# A nanobody against the gas vesicle protein GvpG

Our target is GvpG, a gas vesicle protein from Brockia lithotrophica. The site is largely helical, rich in glutamates and tryptophans, with a neighbouring loop that adds hydrophobic side chains.

Here is the target sequence: MDAGTSDSIFYVRELLARFGARIYLGKRQWELEWMEEELDELFESGLILREEYLKAKRILSRELRELAHTSDVSESPAEGE

And here is the starting nanobody, 117 residues long: EVQLVESGGGLVQTGGSLRLSCTASGSILSFFLMGWYRQVPGTQYELVAGIYRSGRIFYEDSVKGRFTISRDNAKNTLYLQMNSLKPEDTGMYYCAGYYAVSPLSSWGQGTQVTVSS

This is the structural model for those sequences.
């Protein structure tokens, strides 16, 4: 996606969607952690490439750090409020 | 499909403890994630604790330090130890299990926890 519509989390969502992964946990932090666990399972099973796995893990780590930082400064993530 | 049955609920005073059990009809390691939800009638379900197959555990903030999730794989049982109970913890508690890369889930019928003042 270009700069106006680029969303790195969309990369992870699309990767997981290829395998039908969906869950409702009620909190964005838990859903991001679910995505990490799903990625680990897919990689260990040989279903995704190492490059795909490493890219997705970096994106999720960043999203989790940003979520924690936004909460610390009393500002909610735009979509996950 | 693995079936789940909860037990251990009851009436307890504020400050008391209860231990919930969730016994599975098969291996609990067939679930990618197991967790405990609770609901006060007329409200949405609230996930209070979860444990991944990997062993990673998480808790809802209001129960951290008071509730402990654990499992016994040999007995195919998931536990929720609830200490320092408050009236706000009152609700129907459900055990749930989710399969990896699947929309499928298993839920028990629930066990009532009532915390009196």
């Amino acid at each position: 996606m270009d700069a106006g519509t680029s969303d790195s989390i969309f990369y992870v969502r699309e990767l997981l969607a290829r395998f039908g992964a969906r869950i409702y946990l009620g909190k964005r932090q838990w859903e991001l952690e679910w995505m990490e666990e799903e990625l680990d399972e897919l990689f260990e099973s040989g279903l995704i490439l190492r490059e795909e796995y490493l890219k997705a893990k970096r994106i999720l780590s960043r999203e989790l750090r940003e979520l924690a930082h936004t909460s610390d400064v009393s500002e909610s993530p735009a979509e996950g409020e | 499909e693995v079936q789940l049955v909860e037990s251990g609920g009851g009436l307890v005073q504020t400050g008391g403890s209860l231990r919930l059990s969730c016994t599975a009809s098969g291996s609990i390691l067939s679930f990618f994630l197991m967790g405990w939800y609770r609901q006060v009638p007329g409200t949405q379900y609230e996930l209070v604790a979860g444990i991944y197959r990997s062993g990673r555990i998480f808790y809802e903030d209001s129960v951290k330090g008071r509730f402990t999730i654990s499992r016994d794989n040999a007995k195919n049982t998931l536990y929720l130890q609830m200490n320092s109970l408050k009236p706000e913890d009152t609700g129907m508690y459900y055990c749930a299990g989710y399969y990896a890369v699947s929309p499928l889930s298993s839920w028990g019928q629930g066990t009532q926890v009532t915390v009196s003042s």

Every structure and binding effect we discuss comes from calculation, and none from experiment. Residues are numbered sequentially along each chain, without an antibody numbering scheme.

At the outset, the nanobody's CDR1 and CDR2 loops meet the target's helix around Trp34, Glu37 and Glu41, while CDR3 reaches Phe19, Ile23 and Glu38. Each candidate carries mutations in the nanobody and is compared with the parent, meaning the best design so far.

## CDR1 and CDR3 around the target's Trp34

We begin with L33I in CDR1, which is a poorer predicted binder. The parent's leucine rests against the target's Trp34, whereas the variant has no reliable pose from which to read contacts. Isoleucine branches closer to the backbone, so its shape may fit less well here.

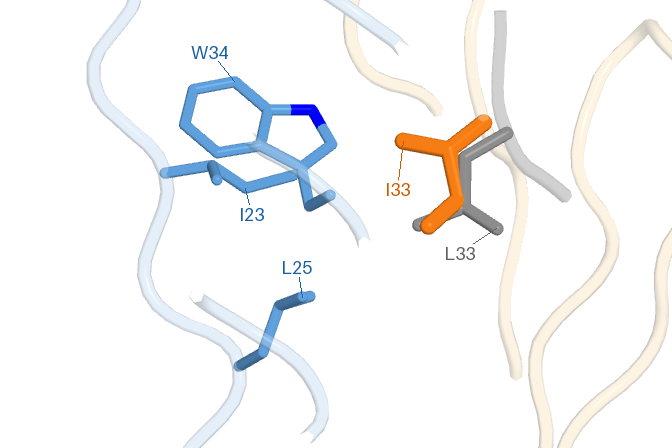
L33I near target Ile23, Leu25 and Trp34, with the old side chain in gray, the new one in orange and target residues in blue. Here and below, any dashes link polar atoms that lie close in one sampled model; the description keeps to bonds found in a majority of the models.

With F32Y in CDR1 and V101I in CDR3, predicted affinity is lower. In the parent, Phe32 lies against the target's Trp34, Glu37, Glu38 and Glu41, and Val101 against its Phe19, Glu38 and Leu42. Both mutations add bulk, but the variant cannot be placed with confidence, and we cannot say which is responsible.

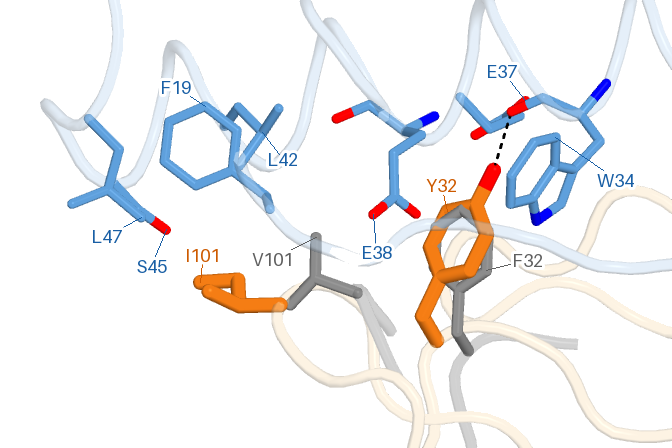
F32Y and V101I with target residues including Phe19, Trp34, Glu38 and Leu42.

## CDR2 along the acidic helix

Pairing Y52M with R56S leaves predicted affinity about the same. Methionine keeps the tyrosine's packing against target Trp34 and Glu37, though it loses the hydrogen bond to the Trp34 backbone. Serine replaces the arginine's salt bridges to Glu36 and Glu37 with a hydrogen bond to Glu37. Those lost interactions seem dispensable, at least in this combination, and we keep the parent.

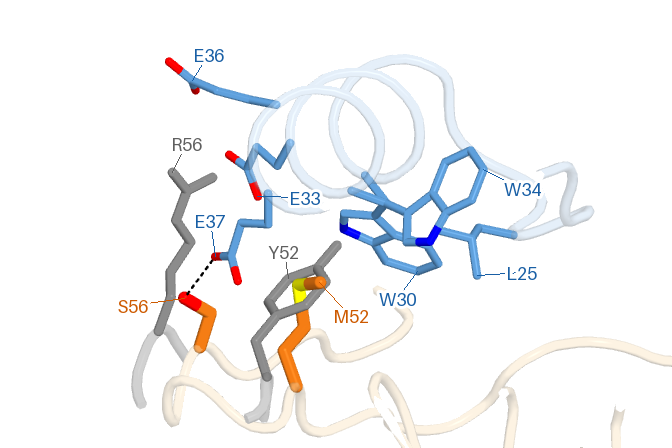
Y52M and R56S beside target Trp34, Glu36 and Glu37.

With Y52H alone, the modelled interface deteriorates. There is no dependable pose, but histidine is shorter and more polar than tyrosine, and may cover the target's Trp34 and Glu37 less well.

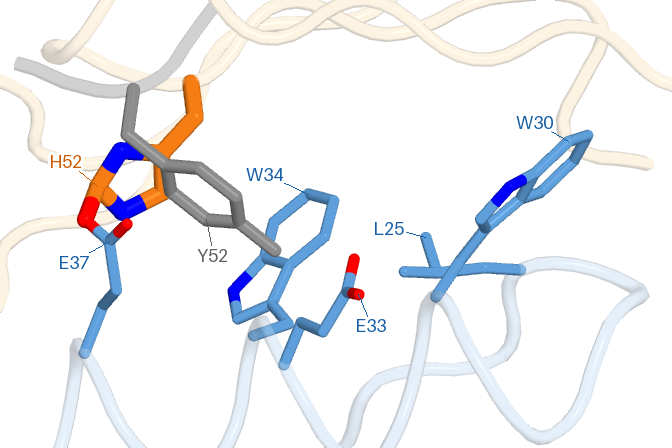
Y52H near target Glu33, Trp34 and Glu37.

Y52N is also a poorer predicted binder, again with an uncertain placement. Asparagine can form hydrogen bonds but offers little nonpolar surface. Set beside the methionine result, this suggests that packing matters more here than hydrogen bonding.

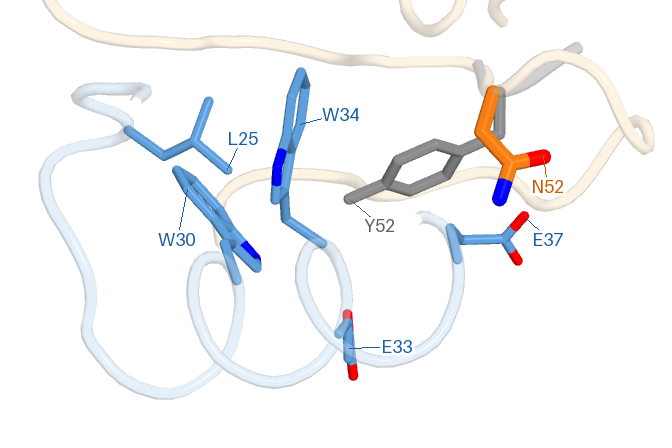
Y52N laid onto the parent's pose, near target Trp34 and Glu37.

For S54K, predicted affinity is higher. The serine hydrogen-bonds to target Glu37, while the longer, positively charged lysine reaches Glu44 and forms a salt bridge. That new charge pair plausibly explains the gain, even though this model loses the packing of binder Phe32 and Leu33 on Trp34, and the bridge from binder Arg56 to Glu36. This candidate becomes the parent.

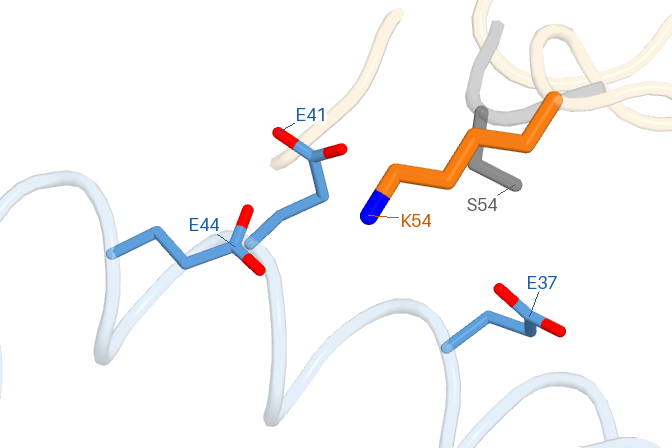
S54K with target Glu37, Glu41 and Glu44.

## CDR3 and the aromatic side chains of CDR1 and CDR2

Now we combine A100S and V101G in CDR3, and the modelled interface improves. Serine retains the alanine's packing on target Glu41 and adds a hydrogen bond to Glu38. Glycine gives up the valine's contacts with Phe19 and Leu42 but keeps the backbone hydrogen bond to Glu38. A smaller, more flexible neighbour may help the serine settle against the glutamate, although neither mutation is tested alone. Both go forward into the new parent.

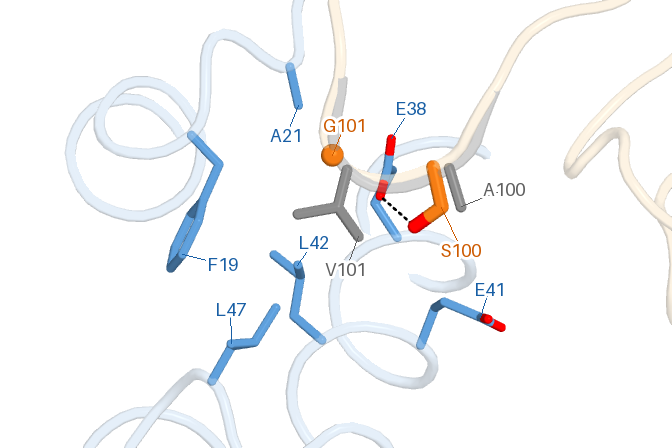
A100S and V101G with target Phe19, Glu38, Glu41 and Leu42.

F32W is a far poorer predicted binder. In the current parent, Phe32 again touches target Trp34, along with Glu37, Glu38 and Glu41. The tryptophan variant yields no trustworthy pose, and a reasonable guess is that its double ring is too large for this spot on the helix.

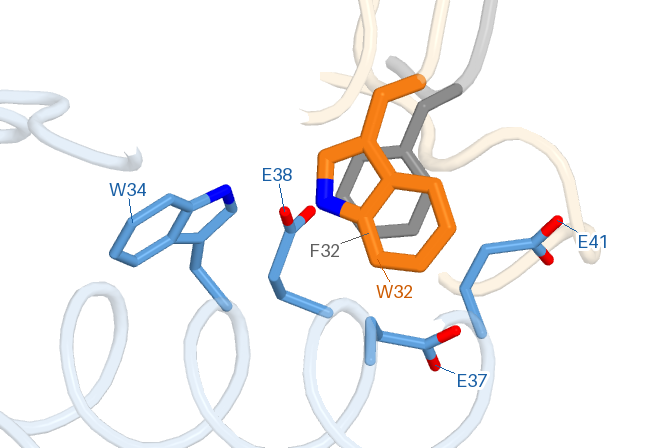
F32W beside target Trp34, Glu37, Glu38 and Glu41.

Y52V sends predicted affinity much lower, and the pose is again unresolved. Valine is hydrophobic but short and branched, so it probably cannot stretch across the target's Trp34 and Glu37 as tyrosine and methionine do. Being nonpolar is apparently not enough.

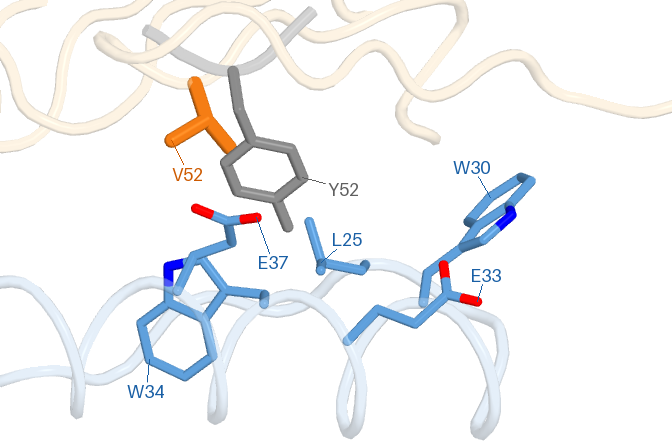
Y52V near target Trp30, Trp34 and Glu37.

With S102W in CDR3, the modelled interface deteriorates sharply. The serine only grazes target Phe19, Gly20 and Ala21, and the tryptophan likewise only grazes Phe19 and Gly20. The extra bulk buys no real packing, but these contacts do not explain so large a loss.

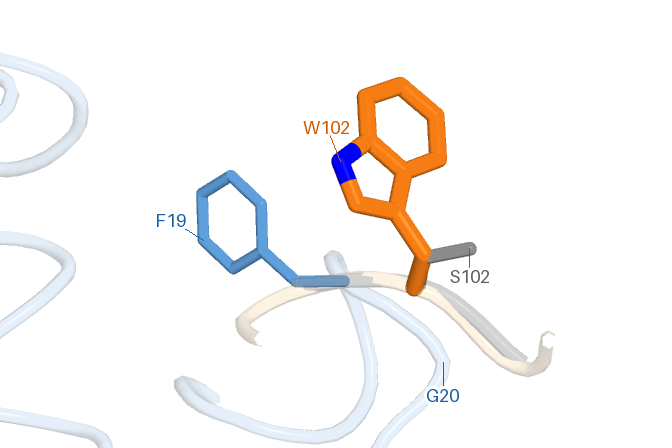
S102W next to target Phe19 and Gly20.

Y52H together with R53W makes a much poorer predicted binder, with no convincing pose. The mutations remove both the tyrosine that lies on target Trp34 and the arginine that forms a salt bridge with Glu41. Histidine was already unfavourable in an earlier parent, so we cannot tell how much the tryptophan adds to the damage.

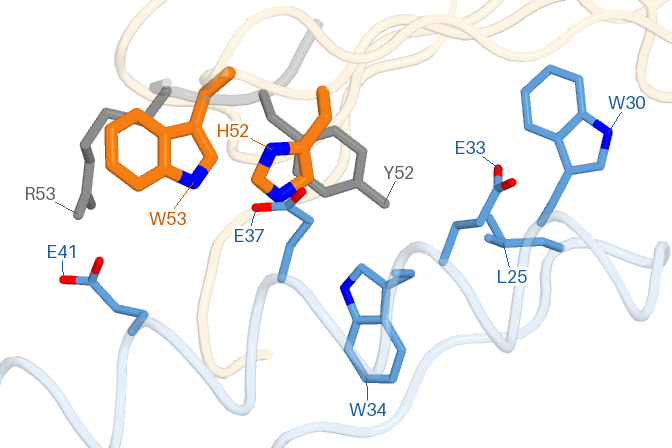
Y52H and R53W with target Trp34, Glu37 and Glu41.

Predicted affinity is also far lower for F32M with Y52W. Methionine still packs on target Trp34, Glu37 and Glu38 but no longer on Glu41. Tryptophan lies against Glu33, Trp34 and Glu37, without the tyrosine's hydrogen bond to the backbone. Elsewhere, binder Leu33 gains contact with target Leu25, and binder Arg56 stops packing on Glu33. Much of the packing survives, so the size of the drop has no clear explanation.

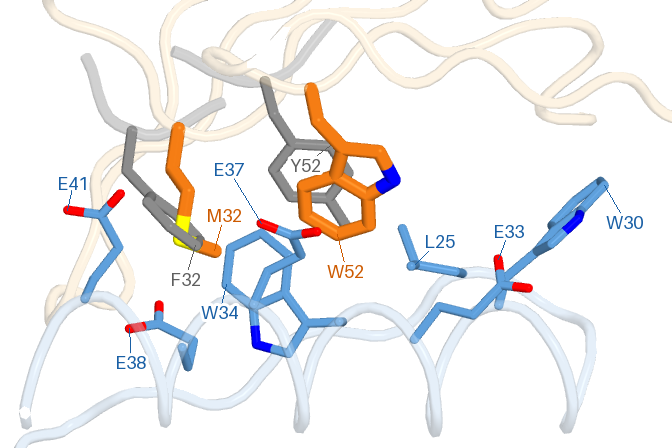
F32M and Y52W with target Glu33, Trp34, Glu37, Glu38 and Glu41.

## The far end of CDR2

R56E with F58L leaves the modelled interface roughly as good as before. Arg56, which in this parent bridges to both target Glu36 and Glu37, becomes a negative charge close to Glu37. Leucine takes over the phenylalanine's packing on target Trp30, and binder Tyr52 loses its hydrogen bond to the Trp34 backbone. We might expect a penalty from the charge reversal, so its absence suggests that position 56 contributes little, unless the leucine compensates. The parent stays.

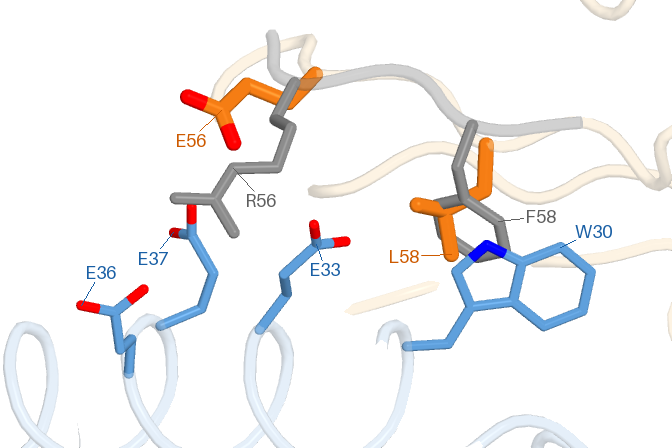
R56E and F58L with target Trp30, Glu33, Glu36 and Glu37.

Y59F makes no appreciable difference to predicted affinity. Either ring only brushes the target's Trp30, so the hydroxyl seems to have no job at the interface. We do not keep the mutation.

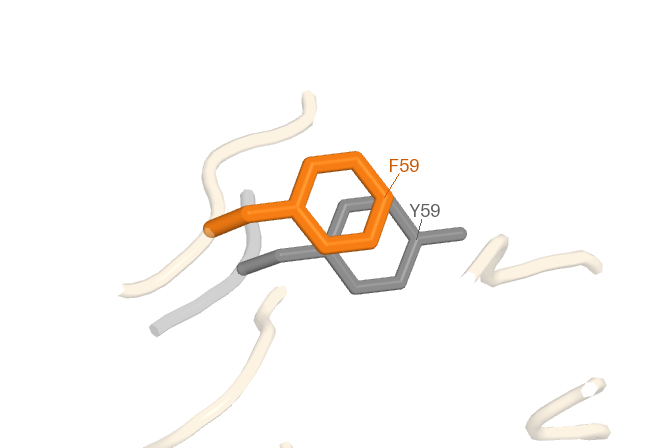
Y59F, with no target residue close enough to be drawn.

## Paired positions across the three loops

Y52E with S102G is a far poorer predicted binder, and its pose is unreliable. Glutamate would put a negative charge where the tyrosine packs against target Trp34 and Glu37, which looks unfavourable. Glycine removes a side chain that hardly meets the target, but it could also loosen CDR3, and the two effects cannot be separated.

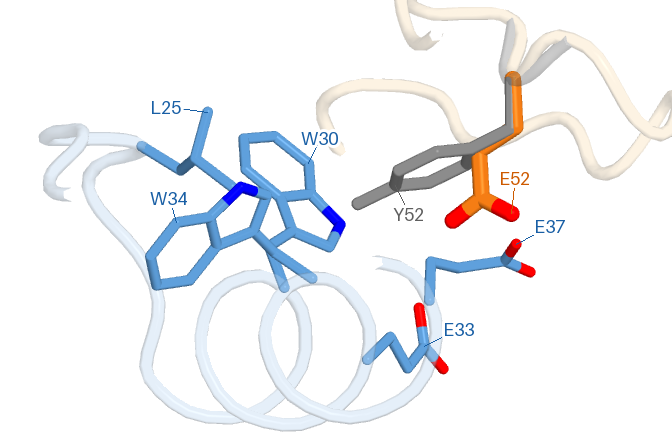
Y52E laid onto the parent's pose, near target Glu33, Trp34 and Glu37.

When F32L is paired with R56K, predicted affinity is higher. Leucine packs on target Glu37 and Glu38, giving up the phenylalanine's contacts with Trp34 and Glu41. Lysine only skims Glu33 and Glu37, without the arginine's salt bridges. The contacts alone do not explain the gain, though a more compact residue at 32 may sit more comfortably against the helix. This pair is carried forward as the parent.

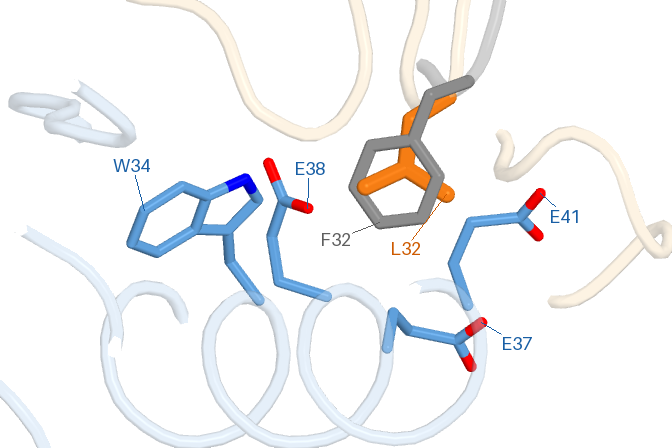
F32L beside target Trp34, Glu37, Glu38 and Glu41.

With Y52K and S102E, the modelled interface deteriorates severely, and no credible pose emerges. Lysine might seem suited to an acidic helix, but it replaces the ring that packs on target Trp34. Glutamate, meanwhile, brings a negative charge to a position that lightly touches target Glu38 and the stretch from Phe19 to Arg22. Either could be at fault.

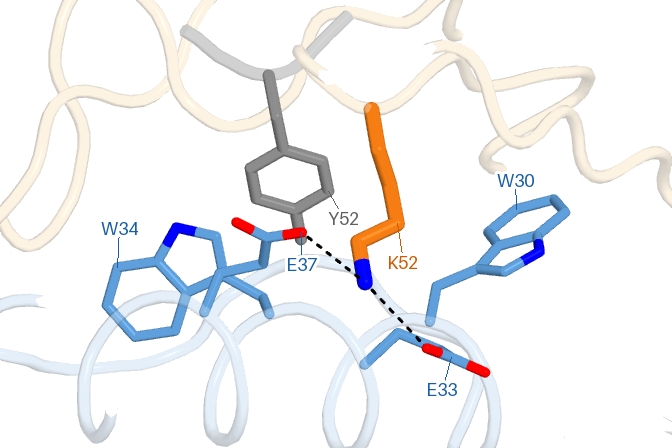
Y52K near target Trp30, Glu33, Trp34 and Glu37.

K56R with Y59A gives about the same predicted affinity. Arginine recovers its packing on target Glu33 and its salt bridges to Glu36 and Glu37, while alanine at 59, like tyrosine, scarcely touches Trp30. Restoring the bridges brings no evident benefit, which hints that F32L drove the earlier gain, although Y59A clouds the comparison. The parent is unchanged.

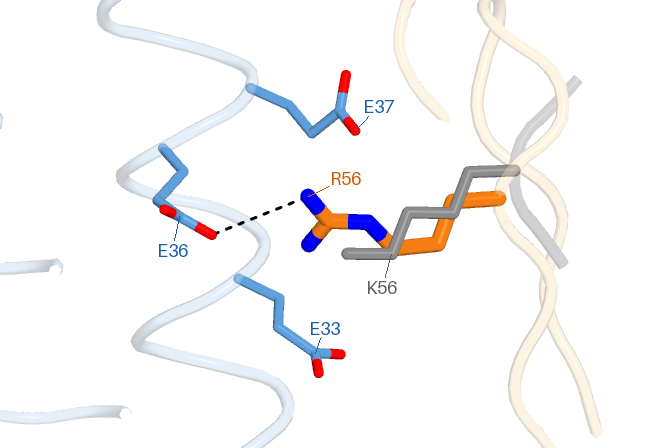
K56R with target Glu33, Glu36 and Glu37.

## What GvpG wants from a binder

The best design carries F32L, S54K, R56K, A100S and V101G. It is a far better predicted binder than the starting nanobody, and its modelled interface is moderately confident.

Here is its sequence: EVQLVESGGGLVQTGGSLRLSCTASGSILSFLLMGWYRQVPGTQYELVAGIYRKGKIFYEDSVKGRFTISRDNAKNTLYLQMNSLKPEDTGMYYCAGYYSGSPLSSWGQGTQVTVSS

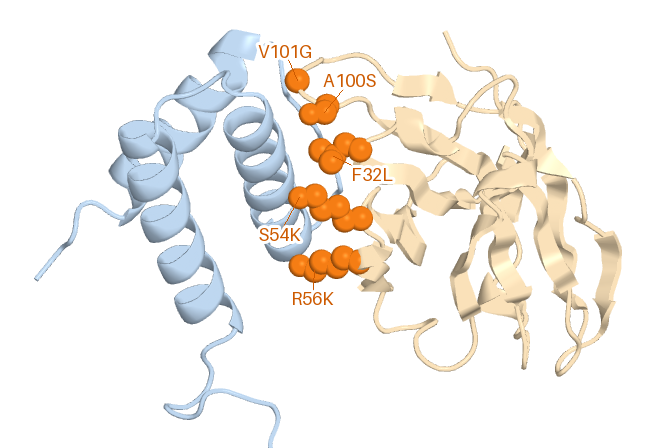
The final complex, with the target in pale blue, the binder in pale orange and the side chains that differ from the start as orange spheres.

The predictions favor tyrosine at binder position 52, lying across the target's Trp34 and Glu37. Methionine is the only replacement tolerated, and only tested alongside R56S. In CDR1 they favor leucine at 32, against Glu37 and Glu38, and leucine at 33, which ends up against the target's Leu25.

Along the acidic helix, they favor well-placed partners for the glutamates: binder Arg53 for Glu41, Lys54 for Glu44, and the Ser100 side chain and Gly101 backbone for Glu38. Positive charge does not help everywhere, since position 56 accepts quite different residues in the combinations tried. Position 59 is similarly forgiving.

Around this core, the binder's Leu47, Phe58 and Glu60 cover target Trp30, its Asp61 pairs with Lys27, and its Tyr98 and Pro103 rest on Ile23 and Gly20. Of these, only position 58 is varied, and it appears to accept leucine.

Finally, the predictions argue against tryptophan at 32 or 102, isoleucine at 33, and short side chains at 52. Charged residues at 52 also fare badly, though they are only seen together with mutations at 102.